The target is the small peptidoglycan-associated lipoprotein of Bacillus: MYKVVFLLSSSLLLLTSCQFGNSENDSKLTSLLEADALYISNEEDLMLENEYYNALIEVKRLYPEDLEEVIVLSNEDIVSIEKELLVKTYPTLLLIDRNEIIAKIEGQNEKTTIINKISDYIETK

The starting design is a 74-residue minibinder: SLSPPIAALLDLVRDLEENANLQAVMAKIRREGLTEETVERIRRIVETEKNPDYRFTALALFKQASKILKRQQQ

Predicted structure:
């Protein structure tokens, strides 16, 4: 009895190992979606990046509980899950609530526009 | 006088009067410009700063300063 149950349990574990590679991307995605925001940049436009950084610095002060954890990423950090994050344009700022992407701000924007968009999303979520 | 990239860099941390480590880095940058030693100091602040808002600002400063320094060396 125990030997048969043990062999079946071992076979089940072996079957799950083939999914572990896909689980690595799922684990990475799940871990990133635990943050409050993801800022993703291709590192090409210093002044445009500053508009986003200055906006994020200000809104973290305005909404410390809603923006406690902001992860800064390069496009290279997310290449394996780019489609799951719906990233098409750089920079991209993703706002997250309850492990779901609720808003995206991308591309050419000024600091005040980014602040207003983030504030609107937070105030209406 | 400050170049536009350095002036933009200093703007990131303008309101951090209460953080002695970041203020010391900013003063050094204003006086001497940007060096490898200063960028390394910023990296260490990112690793040790316990206040999450100061740590995020230090990270932004580190990312931008690293890019400026790299461009200056090319």
């Amino acid at each position: 009895m125990y030997k048969v149950v043990f062999l079946l349990s071992s076979s089940l574990l072996l079957l799950t190992s083939c999914q572990f590679g896909n689980s690595e991307n799922d684990s990475k995605l799940t871990s990133l979606l635990e943050a409050d925001a993801l800022y993703i940049s291709n590192e090409e436009d210093l002044m445009l990046e500053n508009e986003y950084y200055n906006a994020l610095i200000e809104v973290k002060r305005l909404y410390p509980e809603d923006l406690e954890e902001v992860i800064v990423l390069s496009n290279e950090d997310i290449v394996s899950i780019e489609k799951e994050l719906l990233v098409k344009t750089y920079p991209t700022l993703l706002l997250i609530d309850r492990n779901e992407i609720i808003a995206k701000i991308e591309g050419q924007n000024e600091k005040t526009t980014i602040i207003n968009k983030i504030s609107d999303y937070i105030e209406t979520k | 006088s400050l170049s536009p990239p350095i002036a933009a860099l200093l703007d990131l941390v303008r309101d951090l009067e209460e953080n002695a480590n970041l203020q010391a880095v900013m003063a050094k940058i204003r006086r001497e410009g940007l060096t490898e030693e200063t960028v390394e100091r910023i990296r260490r602040i990112v690793e040790t700063e316990k206040n999450p808002d100061y740590r995020f600002t230090a990270l932004a400063l580190f990312k931008q300063a690293s890019k400026i320094l790299k461009r200056q060396q090319q």

The site is largely helical. Target L46, M47, Y53, L56 and I57, with strand residues V70 and V72, offer nonpolar surface among the polar N50 and N54, acidic E43 and E49, and basic K60 and R61. The binder meets it mainly through helix 4, with some help from helix 1. All structures and outcomes here are computed, so they are plausible predictions that no measurement has confirmed. Each step mutates the best binder so far, the incumbent, and is judged against it.

The first step, A60E+I68V, is predicted to bind much more weakly. In the incumbent, binder A60 rests against target Y53 and binder I68 against target L46, whereas the variant cannot be placed reliably. Burying a carboxylate beside an aromatic ring may be costly, but this step does not separate the mutations.

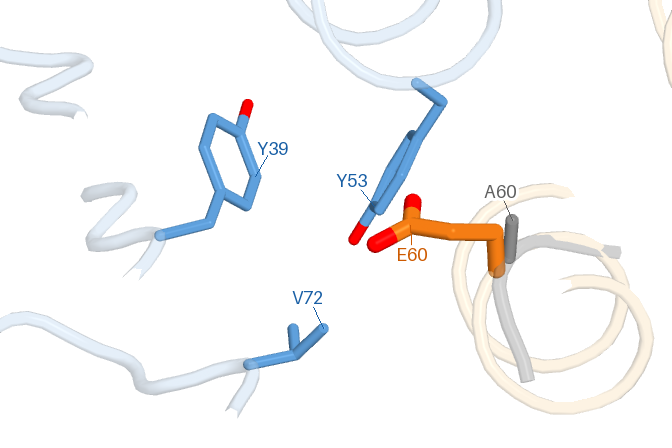
A60E laid onto the incumbent's pose, with the old side chain gray, the new one orange, and target Y39, Y53 and V72 blue. Only one of the repeated predictions is pictured each time, with dashes for its possible hydrogen bonds; the discussion ignores those that don't recur across predictions.

D11S+A60E is also predicted to bind far more weakly. Binder D11, on helix 1, only grazes target N54 beforehand, and again no dependable complex emerges. Suspicion falls on the shared glutamate, which brings charge to a nonpolar contact.

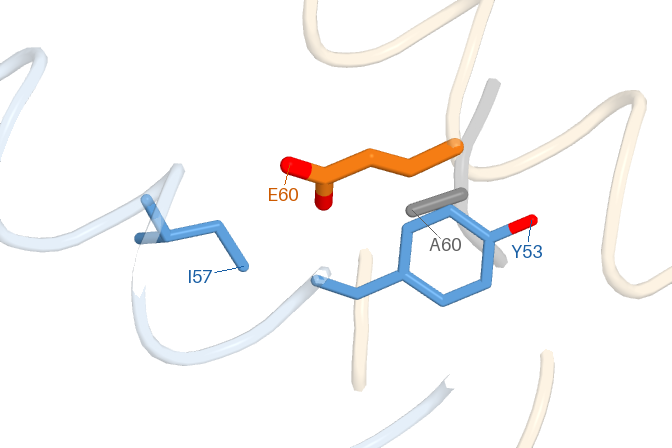
A60E with target Y53 and I57.

K63R leaves predicted binding about the same. The helix 4 lysine scarcely reaches target Y53 and V72, while arginine hydrogen-bonds to the former, lies against the latter and forms a salt bridge with target E43. These added contacts bring no evident benefit, and the lysine stays.

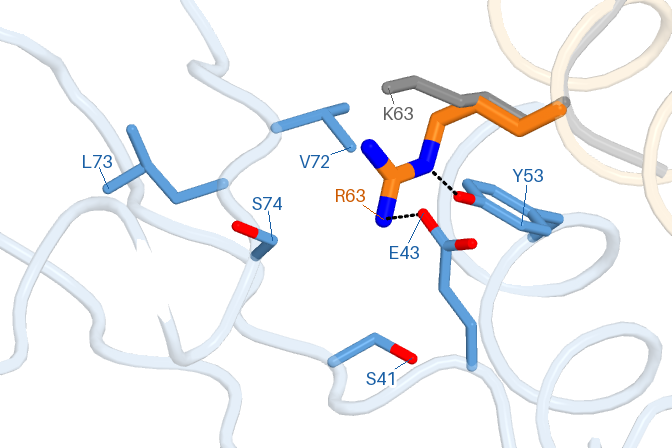
K63R with target residues including E43, Y53 and V72.

With A60V+K63W, the design is expected to bind much more weakly. Both original side chains lie by target Y53, and their replacements yield no credible binding mode. A β-branched valine may suit the helix poorly, or tryptophan may crowd the interface.

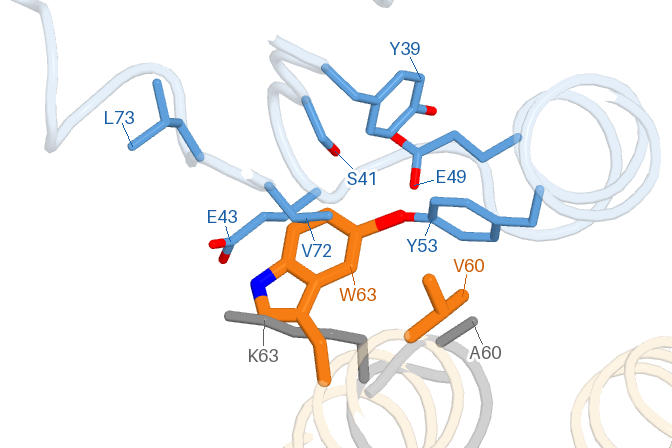
K63W and A60V with target residues including E43, E49, Y53 and V72.

I68V alone makes no appreciable difference to predicted binding. The shorter side chain nearly loses target L46, while binder A8 parts from target M47 and binder D53 loses its salt bridge to target K60. The mutation is not kept, but its neutrality points to A60E as the liability in the first step.

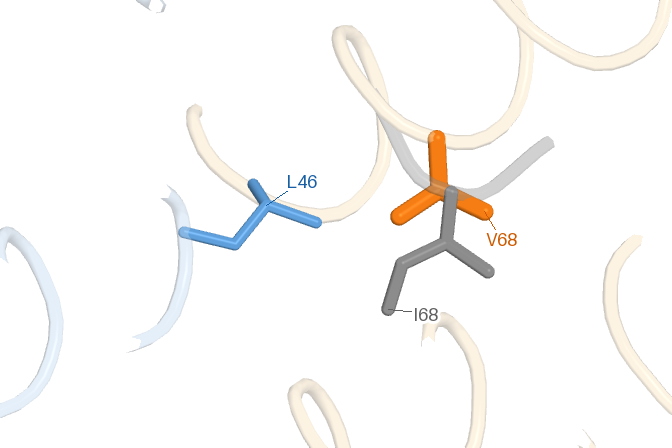
I68V beside target L46.

A8M+F56H is predicted to bind far more weakly. Binder A8 ordinarily touches target M47, and binder F56 nestles among target Y53, L56, I57, K60, V70 and V72. The variant has no trustworthy pose. Histidine is plausibly too polar for this pocket, although methionine may contribute.

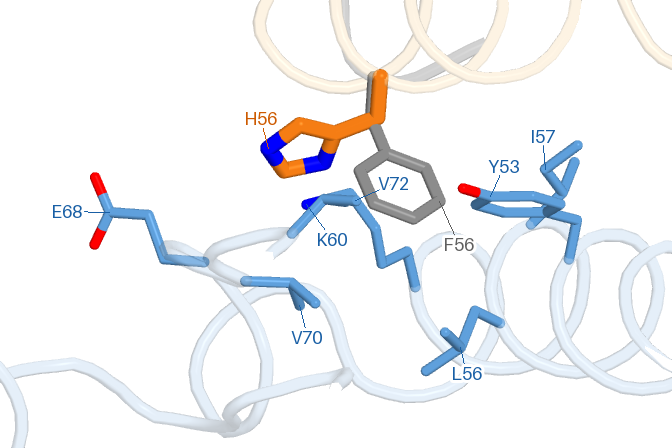
F56H laid onto the incumbent's pose, among target residues including Y53, L56, I57 and V70.

F56Q by itself is likewise modelled to bind much more weakly. With a flexible amide replacing the phenyl ring in that pocket, the binder finds no convincing placement. This isolates binder position 56 as important, probably because its ring buries so much nonpolar surface.

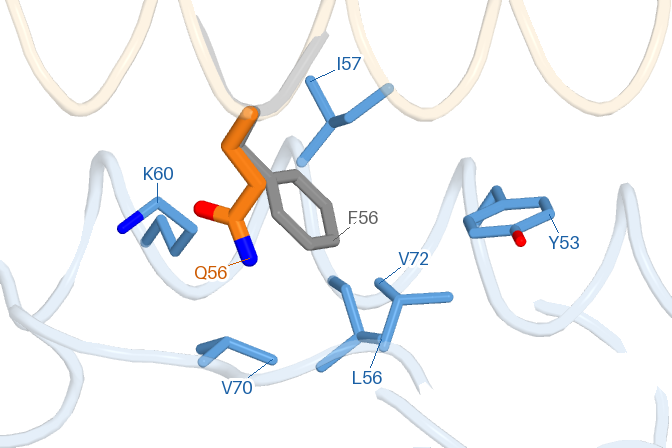
F56Q laid onto the incumbent's pose, with target Y53, L56, I57, K60, V70 and V72.

K67N is predicted to bind more tightly and becomes the incumbent. The helix 4 lysine lies against target E43 and pairs with target E49. Asparagine gives up that salt bridge, hydrogen-bonds to the backbone of target E43 and touches target L46. Binder R71 also reaches that backbone, and binder L12 meets target I57, suggesting that the shorter side chain lets the binder settle better.

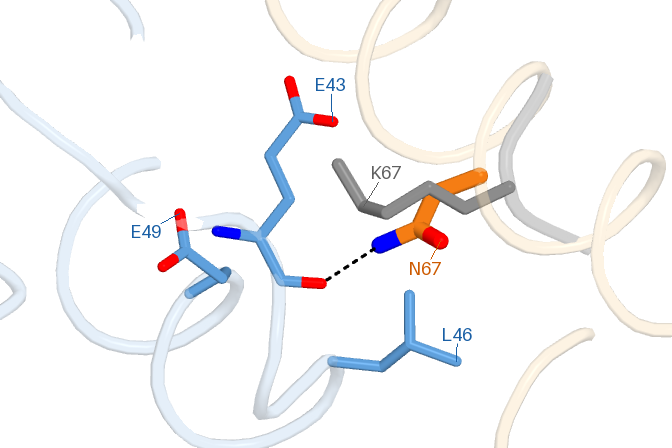
K67N with target E43, L46 and E49.

Against this incumbent, F56V+I68L is expected to bind far more weakly. The mutations alter the binder's pocket-filling ring and its contact with target L46, and the resulting pose is uncertain. Valine is nonpolar but probably too small for the pocket, though the leucine's share is unknown.

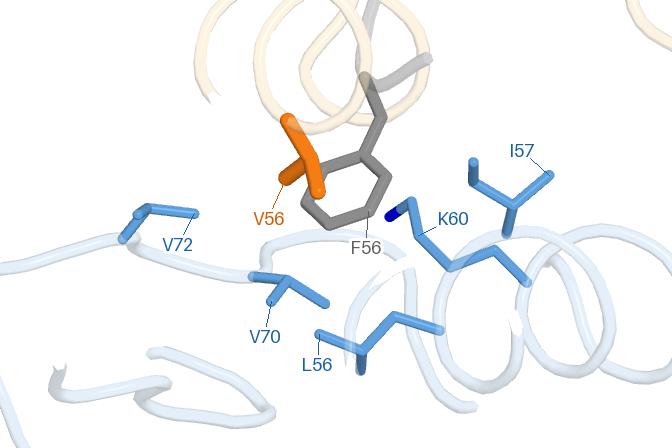
F56V with target L56, I57, K60, V70 and V72.

For A8E+R14Y, both on helix 1, the prediction is much weaker binding. Glutamate keeps alanine's contacts with target M47 and N50, adding a hydrogen bond to the latter. Tyrosine replaces a positive charge near target K111 and leans on target I57 and R61. These apparent gains do not explain the result, although binder D11 loses its hydrogen bond to target N54 and binder L12 leaves target I57.

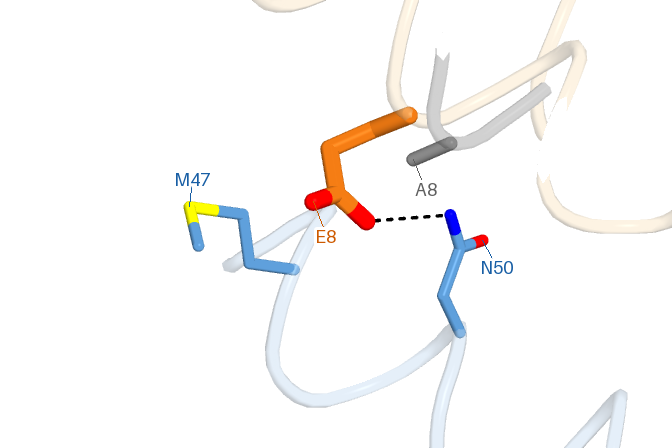
A8E beside target M47 and N50.

A8N+Q64W is predicted to bind much more weakly. Binder Q64, on helix 4, hydrogen-bonds to the target's N50 and L46 backbone and lies against its Y53. Tryptophan merely touches target L46, the new asparagine loses alanine's contacts, and the binder shifts. Losing glutamine's hydrogen bonds is a plausible cause, but either mutation could be responsible.

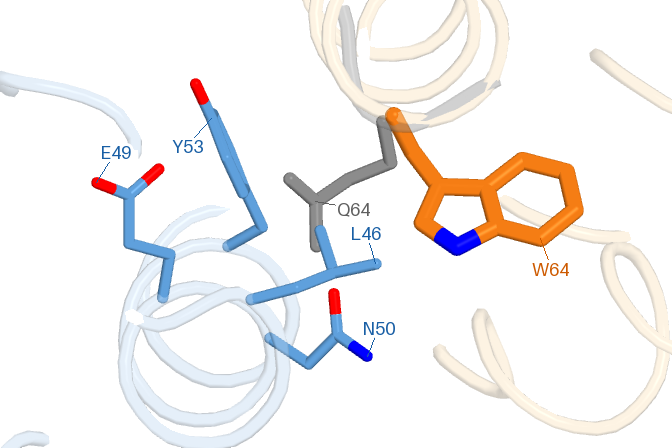
Q64W with target L46, E49, N50 and Y53.

D53L+Q64W is also computed to bind far more weakly. Binder D53 only skims target K60 and R61 in this incumbent, and the variant gives no reliable structure to inspect. The recurring tryptophan is the likelier cause, though removing an acid near basic residues could matter too.

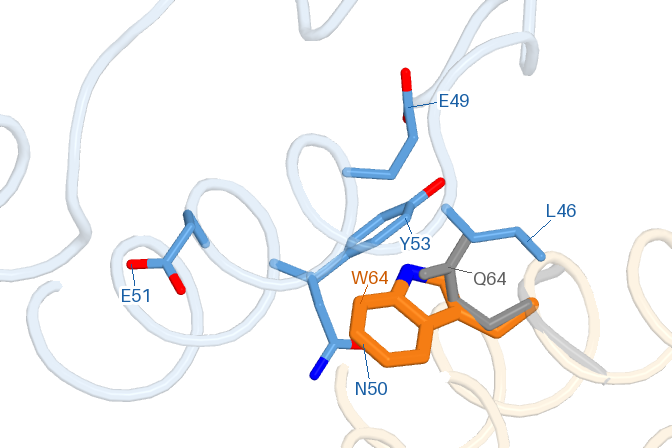
Q64W laid onto the incumbent's pose, with target residues including L46, N50 and Y53.

With E17W, predicted binding is essentially unchanged. Neither glutamate nor tryptophan makes a lasting contact with the target from this helix 1 position, and the incumbent stands.

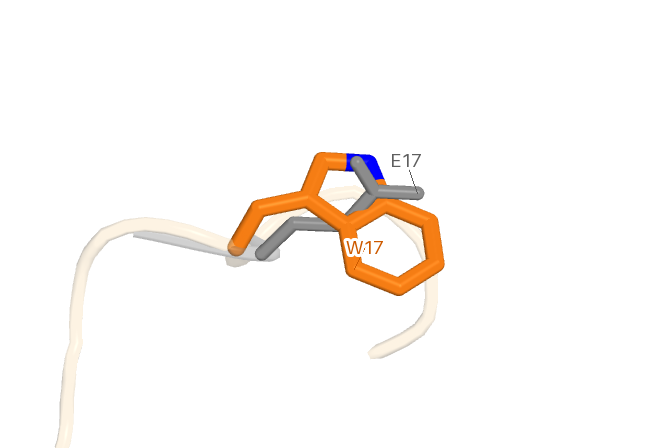
E17W, with no target residue close enough to be drawn.

A60L is also predicted to bind about as tightly as the incumbent, and is not kept. Leucine retains target Y53 and adds target I57, while binder F56 loses its contact with that isoleucine. Position 60 can thus accept a larger side chain, so size alone is unlikely to explain the glutamate and valine results.

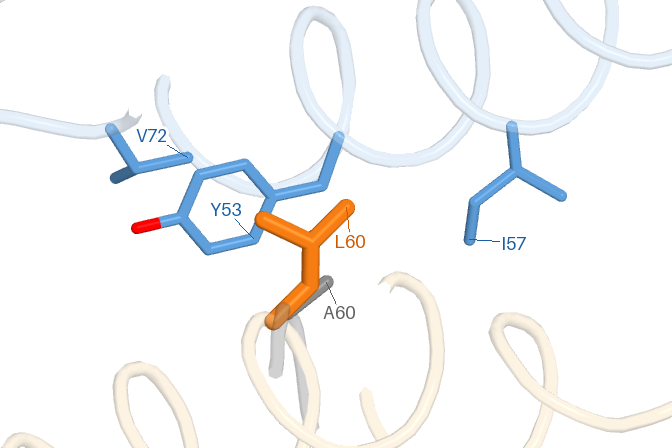
A60L with target Y53, I57 and V72.

E17W+N21D is predicted to bind more tightly, and both mutations are carried forward. Neither original residue engages the target consistently. Now the pose shifts, tryptophan lies across target I57, K60 and R61, and the loop aspartate brushes target N54. Binder L16 and A20 gain packing on target I57, while binder A8 and D11 give up contacts. Since E17W alone is neutral, N21D appears necessary, perhaps by favoring a pose that puts the indole to use, though its own faint contact does not show how.

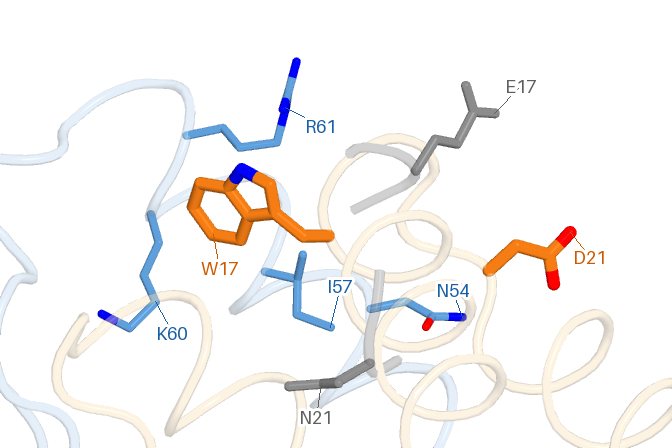
E17W and N21D, the old binder laid onto the new pose, with target N54, I57, K60 and R61.

A20E+N67D is expected to bind more weakly. Binder A20 fits against target N54 and I57, its backbone bonded to target K111, and glutamate loses all of this. Aspartate at binder position 67 keeps target L46 but loses target E43. Poor fit in the loop and repulsion between acids are both reasonable explanations.

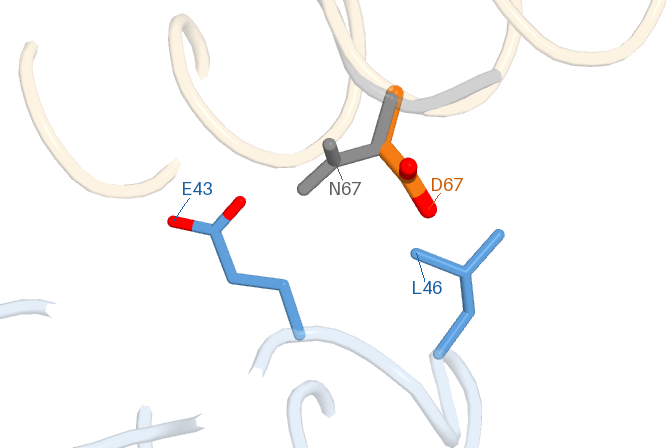
N67D beside target E43 and L46.

W17F+K63R leaves predicted binding much as it is and is not adopted. Phenylalanine gives up target I57 and K60 but holds target R61, adding a backbone hydrogen bond. Arginine preserves lysine's salt bridge with target E43 and adds target Y53 and V72. The changes may offset each other, or each may matter little.

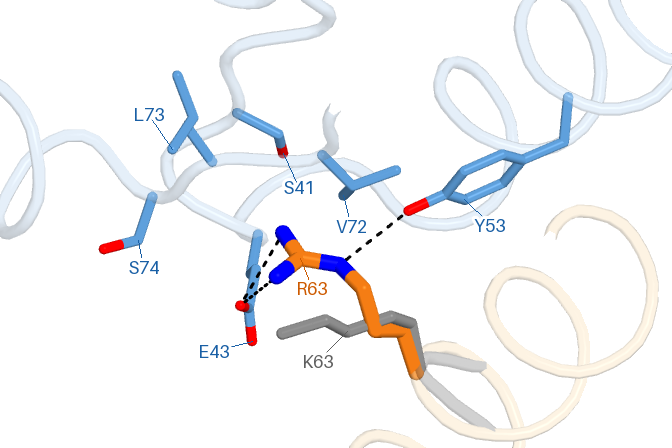
K63R among target residues including E43, Y53 and V72.

D11S+E18D is predicted to bind more weakly and is set aside. Serine hydrogen-bonds to target N50 and N54 where aspartate has no stable partner, and binder position 18 loses its slight contact with target R61. The pose moves, drawing binder L16 off target I57 and binder W17 off target I57 and K60. That lost packing seemingly outweighs the new bonds.

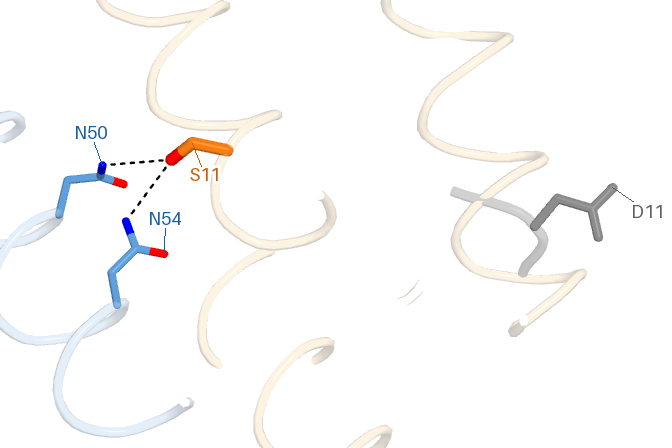
D11S, the old binder laid onto the new pose, with target N50 and N54.

The best design overall carries E17W+N21D+K67N and is predicted to bind much more tightly than the start: SLSPPIAALLDLVRDLWENADLQAVMAKIRREGLTEETVERIRRIVETEKNPDYRFTALALFKQASNILKRQQQ

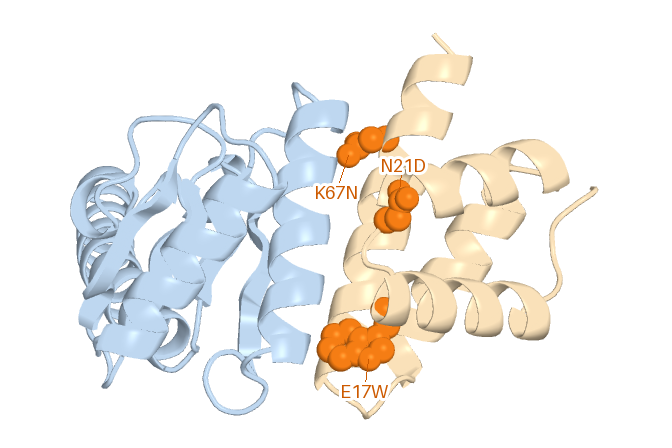
The final complex, with the target pale blue, the binder pale orange and the side chains that differ from the start as orange spheres.

The predictions favor a binder anchored by phenylalanine at position 56, in the pocket around target Y53, L56, I57, V70 and V72, with binder L59 and an alanine or leucine at 60 alongside. Farther along helix 4, they favor neutral amides at 64 and 67 against target L46, lysine or arginine at 63 to pair with target E43, and binder R71 bonded to the backbone of target E43 and E44. A second patch, spanning target N54, I57 and R61, is covered by binder L16, an aromatic residue at 17, a small A20 and L22, in the pose that appears when aspartate at 21 accompanies W17.

The predictions argue against smaller or polar residues at binder position 56 and glutamate at 60. Less certainly, because the evidence comes from paired mutations, they disfavor tryptophan at 64 and acids at 20 or 67. Extra hydrogen bonds do not by themselves promise tighter predicted binding, particularly when packing on target I57 is given up for them.